The target is phycocyanin from Pseudanabaena sp. PCC 7367, a member of a family of light-harvesting proteins. The site is a mostly helical surface with a short loop, and the binder is a 71-residue minibinder built from two helices.

Target sequence: MFTITRSFEGMILEPERSYLQDNDLRELEQYAHSFTDRLKAYELVRDYADEIVLDALKRLAADYPEQARANKQDKCQYDMTIVLRYMALSMLREDEHFFRDKMIDWLGTVITSSHVRAECADGYTKLYKVISSRLPANRAVMFKPYIDIAIATFKGSLQ

Starting binder: SIEERIAEIIRIVAAVIRELFELLEELEESKGVFGDDRDEIVERLAEAMARFLESVRRLRILRRRARARNR

This is the structural model for those sequences.
């Protein structure tokens, strides 16, 4: 999936040399029309982020009761909120590549056991279930590609 | 001329896209997790996107008029 940044960089830098074909105009119109819906989804996640993350971690704790130490729980809450923020920003940009880069950079600073990484991956499954339960379906689905990237990133770290 | 009007609208579209990227960068640089990405930045994004859509619509109209004039 390309982004408007990569597709129209030449026009942004040198607009006087640009000629936009009809297909280019259609792509720009599609991006603009979808942006309003993405902004609403961003706002909902931003406004309810703490509740969404706590609910997801509550569901995760039900499946992994022995890892629920206070320090680990506070760190998991902070970490998941950071990932959720980048996920929402990436969804608003409609830019999966941006999110992959942020996830790789972030995980490069974290060394965890394979058990903890597998548990983290399942946490994002729970997160998507919570997002799906709290947001309208047409807005929740916008997060699915980014949820999948987060899960795949943690699973790749197990290797 | 109509060609000059088309060129002017393309410059406006490019400027609005730059504004969108600057606003998205401001939103990314907000403090904390969702800290200072205030309603103001979100409102400016919505306004910029509305101007963007209007500019693209104007460009499409002018291009159709230019084609019709040449036929």
């Amino acid at each position: 999936m390309f982004t408007i940044t990569r597709s129209f960089e030449g026009m942004i830098l040198e607009p006087e040399r640009s000629y936009l074909q009809d297909n280019d105009l259609r792509e720009l119109e599609q991006y603009a029309h979808s942006f309003t819906d993405r902004l609403k989804a961003y706002e909902l996640v931003r406004d309810y982020a703490d509740e969404i993350v706590l609910d997801a971690l509550k569901r995760l704790a039900a499946d992994y009761p022995e890892q629920a130490r206070a320090n680990k729980q506070d760190k998991c809450q902070y970490d998941m909120t950071i990932v959720l923020r980048y996920m929402a920003l990436s969804m608003l940009r409609e830019d999966e590549h941006f999110f992959r880069d942020k996830m790789i950079d972030w995980l490069g600073t974290v060394i965890t056991s394979s058990h903890v990484r597998a548990e983290c991956a399942d946490g994002y499954t729970k997160l998507y279930k919570v997002i799906s339960s709290r947001l309208p379906a047409n807005r929740a689905v916008m997060f699915k590609p980014y949820i999948d990237i987060a899960i795949a990133t943690f699973k790749g770290s197990l290797q | 001329s109509i060609e000059e009007r088309i060129a002017e609208i393309i410059r406006i579209v490019a400027a609005v896209i730059r504004e969108l990227f600057e606003l998205l960068e401001e939103l990314e640089e907000s403090k904390g997790v969702f800290g200072d990405d205030r309603d103001e930045i979100v409102e400016r994004l919505a306004e910029a996107m509305a101007r963007f859509l209007e500019s693209v619509r104007r460009l499409r109209i002018l291009r159709r008029r230019a084609r019709a004039r040449n036929r």

All structures and binding outcomes here are computed, and none is measured. Each trial makes substitutions in the parent, the best binder up to that point.

## Trial 1

Problem: What does M49H do in the binder's second helix?

Solution: Predicted binding is stronger, and H49 is carried forward. Methionine packs against target Y31, A32 and F35. Histidine keeps F35, adds T36 and hydrogen-bonds to the A32 backbone, so a compact polar ring appears to suit this spot.

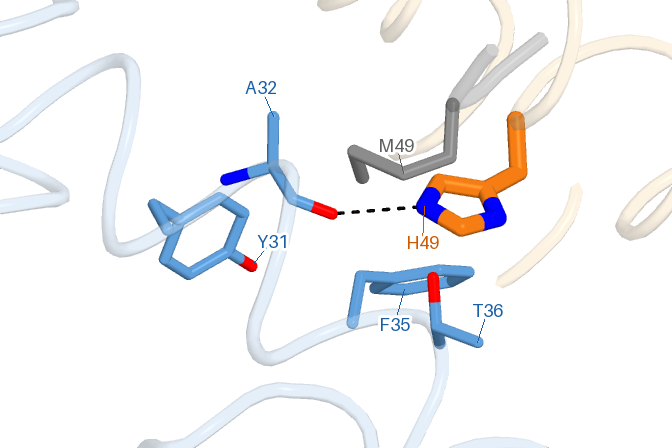
M49H beside target Y31, A32, F35 and T36, with the old side chain gray, the new one orange and target residues blue. Throughout, dashed lines are the polar contacts of just the one model drawn; the discussion ignores those that don't recur across predictions.

## Trial 2

Problem: How does V42I fare in the second helix?

Solution: It strengthens predicted binding and joins the parent. Isoleucine keeps valine's contacts with target Y42 and E43 and also reaches L39. The extra carbon probably improves hydrophobic packing.

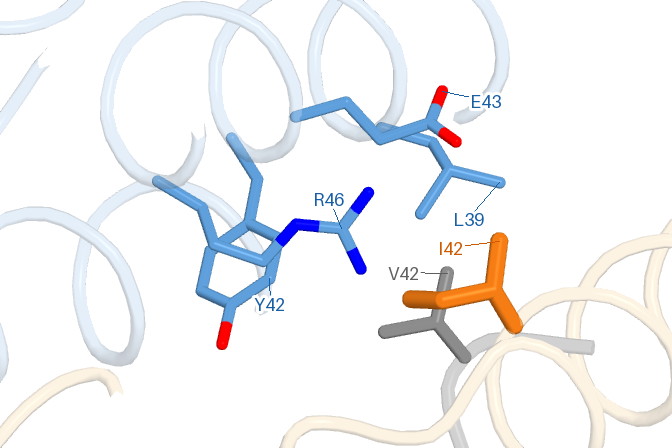
V42I with target L39, Y42, E43 and R46.

## Trial 3

Problem: What follows from L53E in the second helix?

Solution: Predicted binding is weaker, so L53 stays. Leucine rests on target A32 and H33, whereas glutamate retains only A32. A charged group likely covers this surface less well.

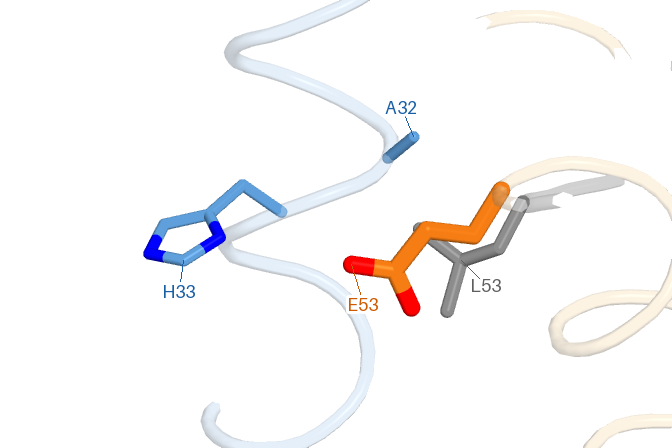
L53E with target A32 and H33.

## Trial 4

Problem: What happens with E28M in the first helix and F34K in the connecting loop?

Solution: The pair gives stronger predicted binding, and both are kept. M28 packs on target R85, Y86 and L89, giving up glutamate's salt bridge to K102 and backbone hydrogen bond to R85. K34 has no lasting contact, although phenylalanine packed broadly between target Y42 and A88.

The binder shifts, bringing its F21, L24 and E25 against target L92, L89 and Y86, respectively. Neither substitution can be credited alone.

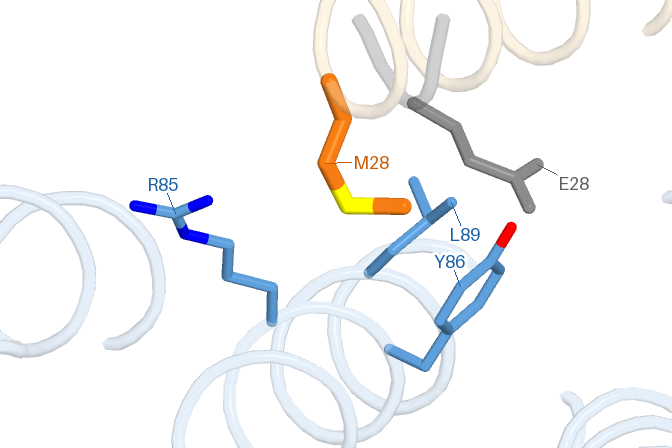
E28M with target R85, Y86 and L89, the old binder overlaid on the new pose.

## Trial 5

Problem: What does R11E do in the first helix?

Solution: Predicted binding is much weaker, and R11 stays. Arginine lies on target P15 and hydrogen-bonds to the S18 backbone. Glutamate holds neither contact, and the binder shifts, plausibly because a shorter, acidic side chain cannot donate that bond.

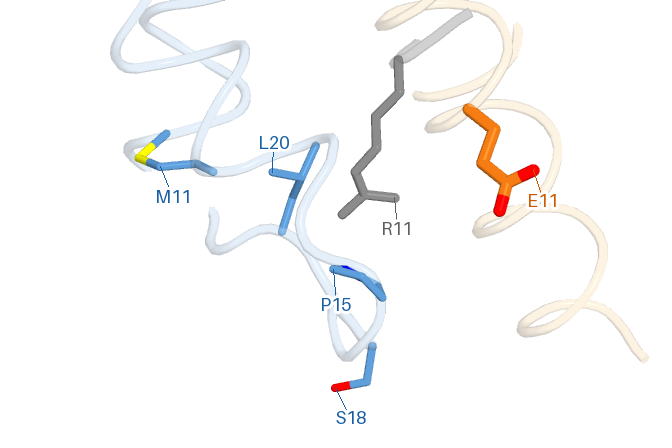
R11E with target M11, P15, S18 and L20.

## Trial 6

Problem: How does E29R fare in the first helix?

Solution: Predicted binding is essentially unchanged, and the parent keeps E29. Glutamate packs on and hydrogen-bonds to target Y86, which arginine only grazes. That bond therefore seems dispensable.

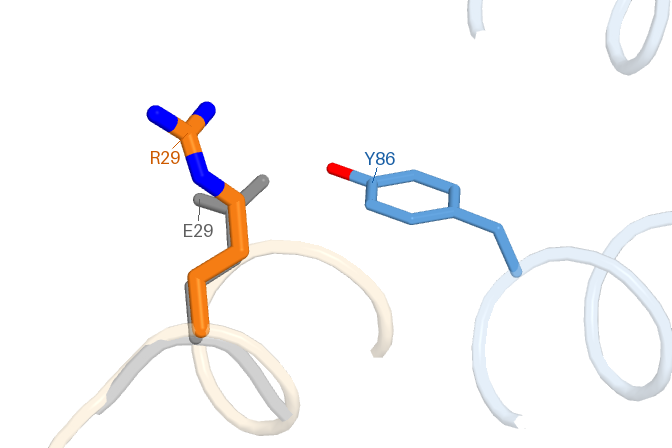
E29R with target Y86.

## Trial 7

Problem: What comes of A7H, early in the first helix?

Solution: It greatly weakens predicted binding and is dropped. Alanine brushes target L20, while histidine brushes E16. The binder shifts, losing its F21 and L24 packing on target L92, R93 and L89. The added bulk may disturb how the helix sits.

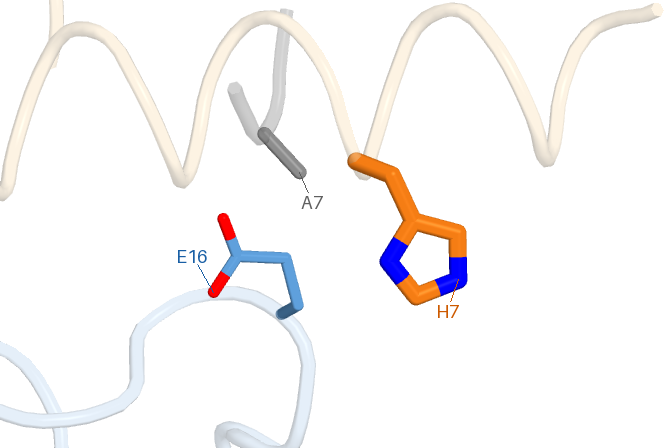
A7H with target E16, the old binder overlaid on the new pose.

## Trial 8

Problem: What does E3F do near the binder's N-terminus?

Solution: Predicted binding becomes far weaker, so E3 remains. Neither side chain steadily touches the target, yet the binder moves and loses the same F21 and L24 packing. Local contacts do not explain this.

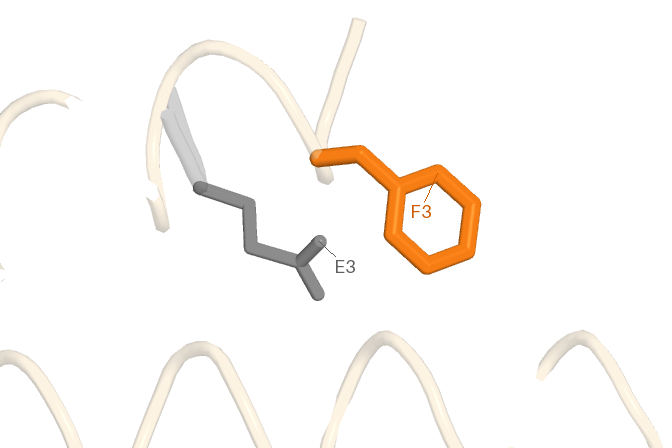
E3F, the old binder overlaid on the new pose, with no target residue close enough to draw.

## Trial 9

Problem: How do R18P in the first helix and R63L in the second fare together?

Solution: Much weaker binding is predicted, and both are discarded. The variant has no reliable placement. In the parent, R18 only skims target I12, but R63 hydrogen-bonds to Y19 and the L20 backbone and forms a salt bridge with D22. Leucine cannot make those bonds, and proline can disrupt a helix, so either could be responsible.

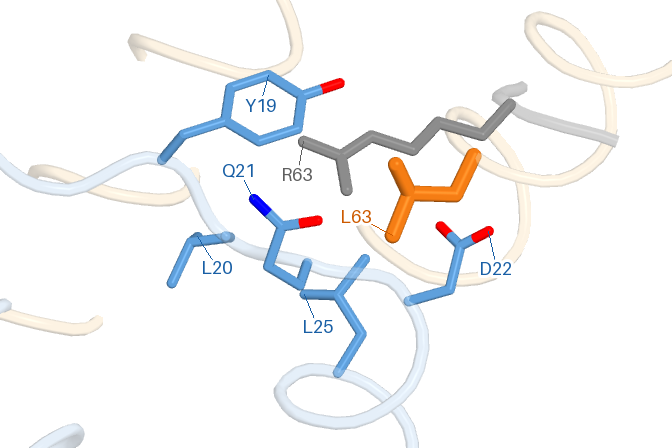
R63L with target Y19, L20, Q21, D22 and L25, the variant overlaid on the parent's pose.

## Trial 10

Problem: What follows from A7V with R11W, both in the first helix?

Solution: The parent stands, as predicted binding is far weaker. The variant's position is uncertain. Both side chains become bulkier near target P15 and L20, and arginine's bond to the S18 backbone is removed. Their effects cannot be separated.

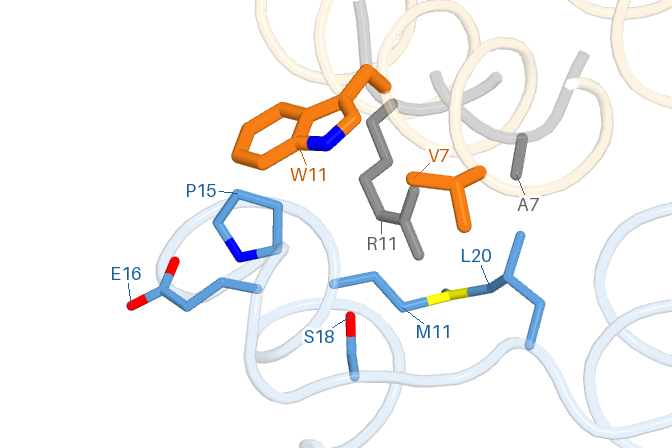
R11W and A7V with target M11, P15, E16, S18 and L20, the variant overlaid on the parent's pose.

## Trial 11

Problem: What does H49R do in the second helix?

Solution: Predicted binding weakens sharply, and H49 stays. In the current parent, histidine hydrogen-bonds to target Y31 and packs on Y31 and F35. Arginine yields no dependable pose, perhaps because a long, charged chain fits poorly where the ring sits.

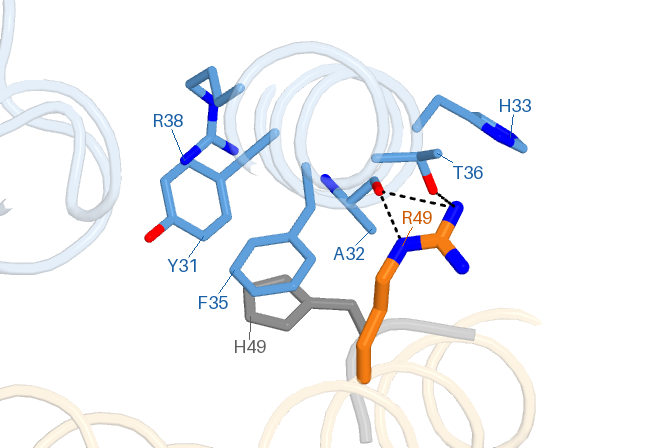
H49R with target Y31, A32, H33, F35, T36 and R38.

## Trial 12

Problem: What happens with E22D in the first helix and L53F in the second?

Solution: Together they give much weaker predicted binding and are dropped. No trustworthy pose emerges. Binder E22 has no regular target contact, while L53 packs on target E29, A32 and H33. Phenylalanine may crowd that surface, though aspartate could also destabilize its helix.

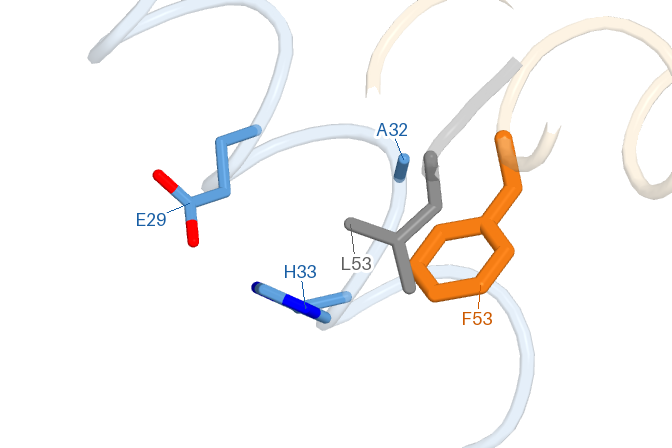
L53F with target E29, A32 and H33.

## Trial 13

Problem: How do R18K in the first helix and H49Q in the second fare?

Solution: Predicted binding is far weaker, so neither is kept. K18 loses arginine's light touch on target I12. Q49 keeps target F35 and trades Y31 for hydrogen bonds to T36 and the A32 backbone. Hydrogen bonding alone may not replace the ring, but R18K could also contribute.

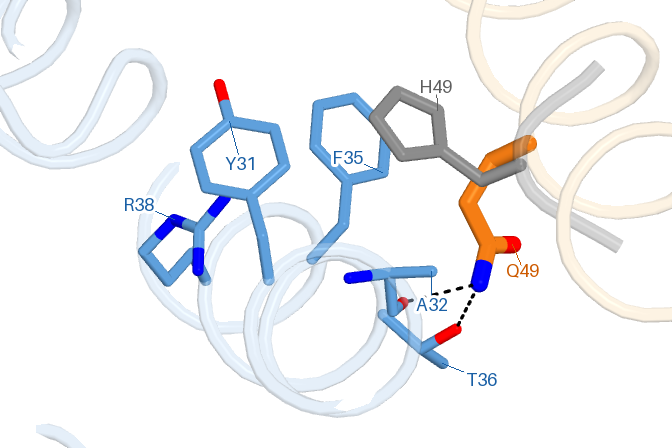
H49Q with target Y31, A32, F35, T36 and R38.

## Trial 14

Problem: What comes of A46E with H49Y, both in the second helix?

Solution: This pair greatly weakens predicted binding and is set aside. The variant cannot be placed with confidence. Glutamate adds charge where alanine grazes target F35, and tyrosine puts a larger ring by Y31 and F35. Either might fit poorly.

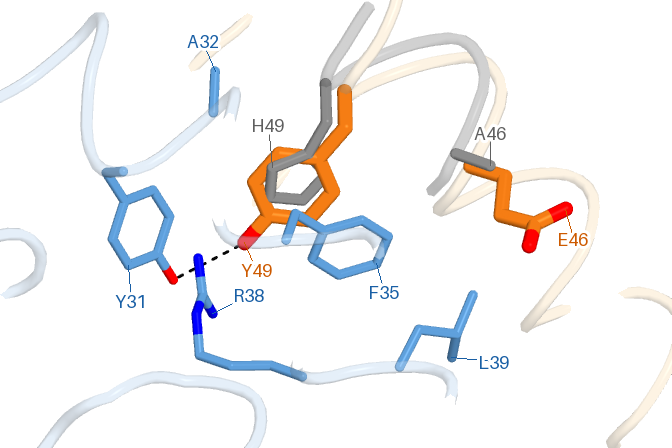
H49Y and A46E with target Y31, A32, F35, R38 and L39.

## Trial 15

Problem: What does A14R do in the first helix?

Solution: A14 is retained, since predicted binding is much weaker. Alanine packs on target I12. Arginine hydrogen-bonds to the backbone of target M11, P15 and R17, but the binder shifts and its F21 leaves target L92 and R93. The new bonds apparently do not make up for the displacement.

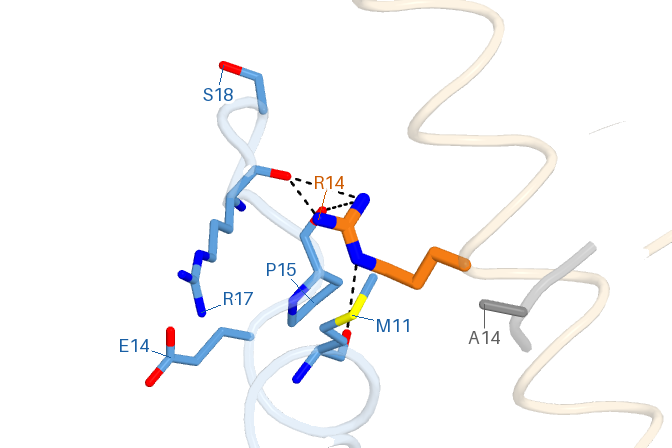
A14R with target M11, E14, P15, R17 and S18, the old binder overlaid on the new pose.

## Trial 16

Problem: How does E29T fare in the first helix?

Solution: Far weaker binding is predicted, and E29 stays. Threonine loses target Y86, and the binder moves. Since arginine is tolerated without the hydrogen bond, threonine's short, branched shape, which suits helices less well, is a likelier cause.

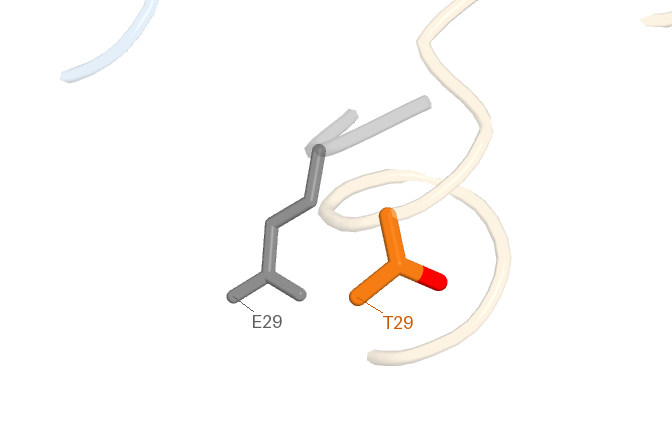
E29T, the old binder overlaid on the new pose, with no target residue close enough to draw.

## Trial 17

Problem: What follows from L24D in the first helix?

Solution: Predicted binding is much weaker, and L24 remains. Leucine packs on target L89. Aspartate instead touches target I4 and forms a salt bridge with R93 in a different pose, suggesting that the parent's arrangement needs a nonpolar residue here.

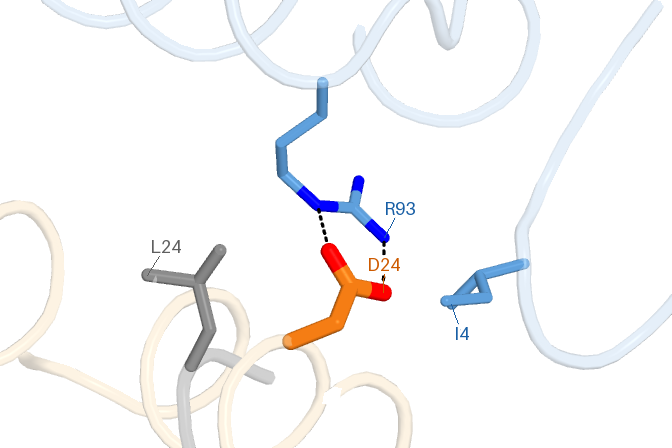
L24D with target I4 and R93.

## The final design

The best design comes from trial 4 and carries M49H, V42I, E28M and F34K. Its predicted binding is far stronger than the starting binder's, and its interface is modelled with confidence.

Final binder: SIEERIAEIIRIVAAVIRELFELLEELMESKGVKGDDRDEIIERLAEAHARFLESVRRLRILRRRARARNR

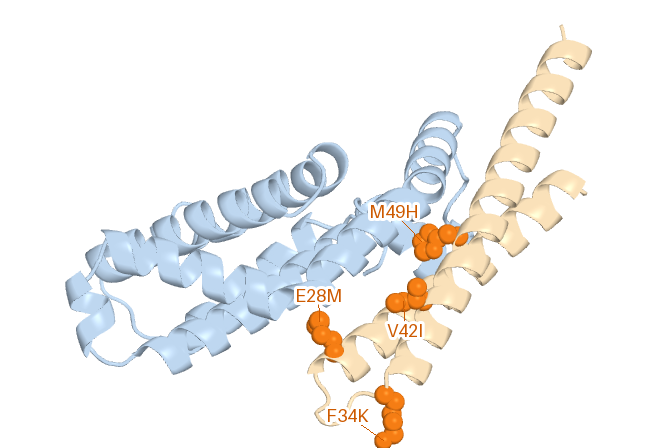
The final complex, with the target pale blue, the binder pale orange and substituted side chains as orange spheres.

## What this target wants

On the binder's first helix, the predictions favor nonpolar F21, L24 and M28 against target R85, Y86, L89, L92 and R93, though only L24 is tested alone. They also favor small residues at binder positions 7 and 14, arginine at 11 for the target's S18 backbone, and a long side chain at 29.

On the second helix, they favor isoleucine at 42 against target L39, histidine at 49 against Y31 and F35, and leucine at 53 over A32 and H33. Binder R57 and R60 pair with target E29, and R63 and R67 with D22, although no trial isolates these salt bridges.

The predictions argue against acidic residues at binder positions 11, 24 and 53, bulk at 7 and 14, phenylalanine at 3, threonine at 29 and arginine at 49. A new polar bond is no sure gain if the binder moves to make it.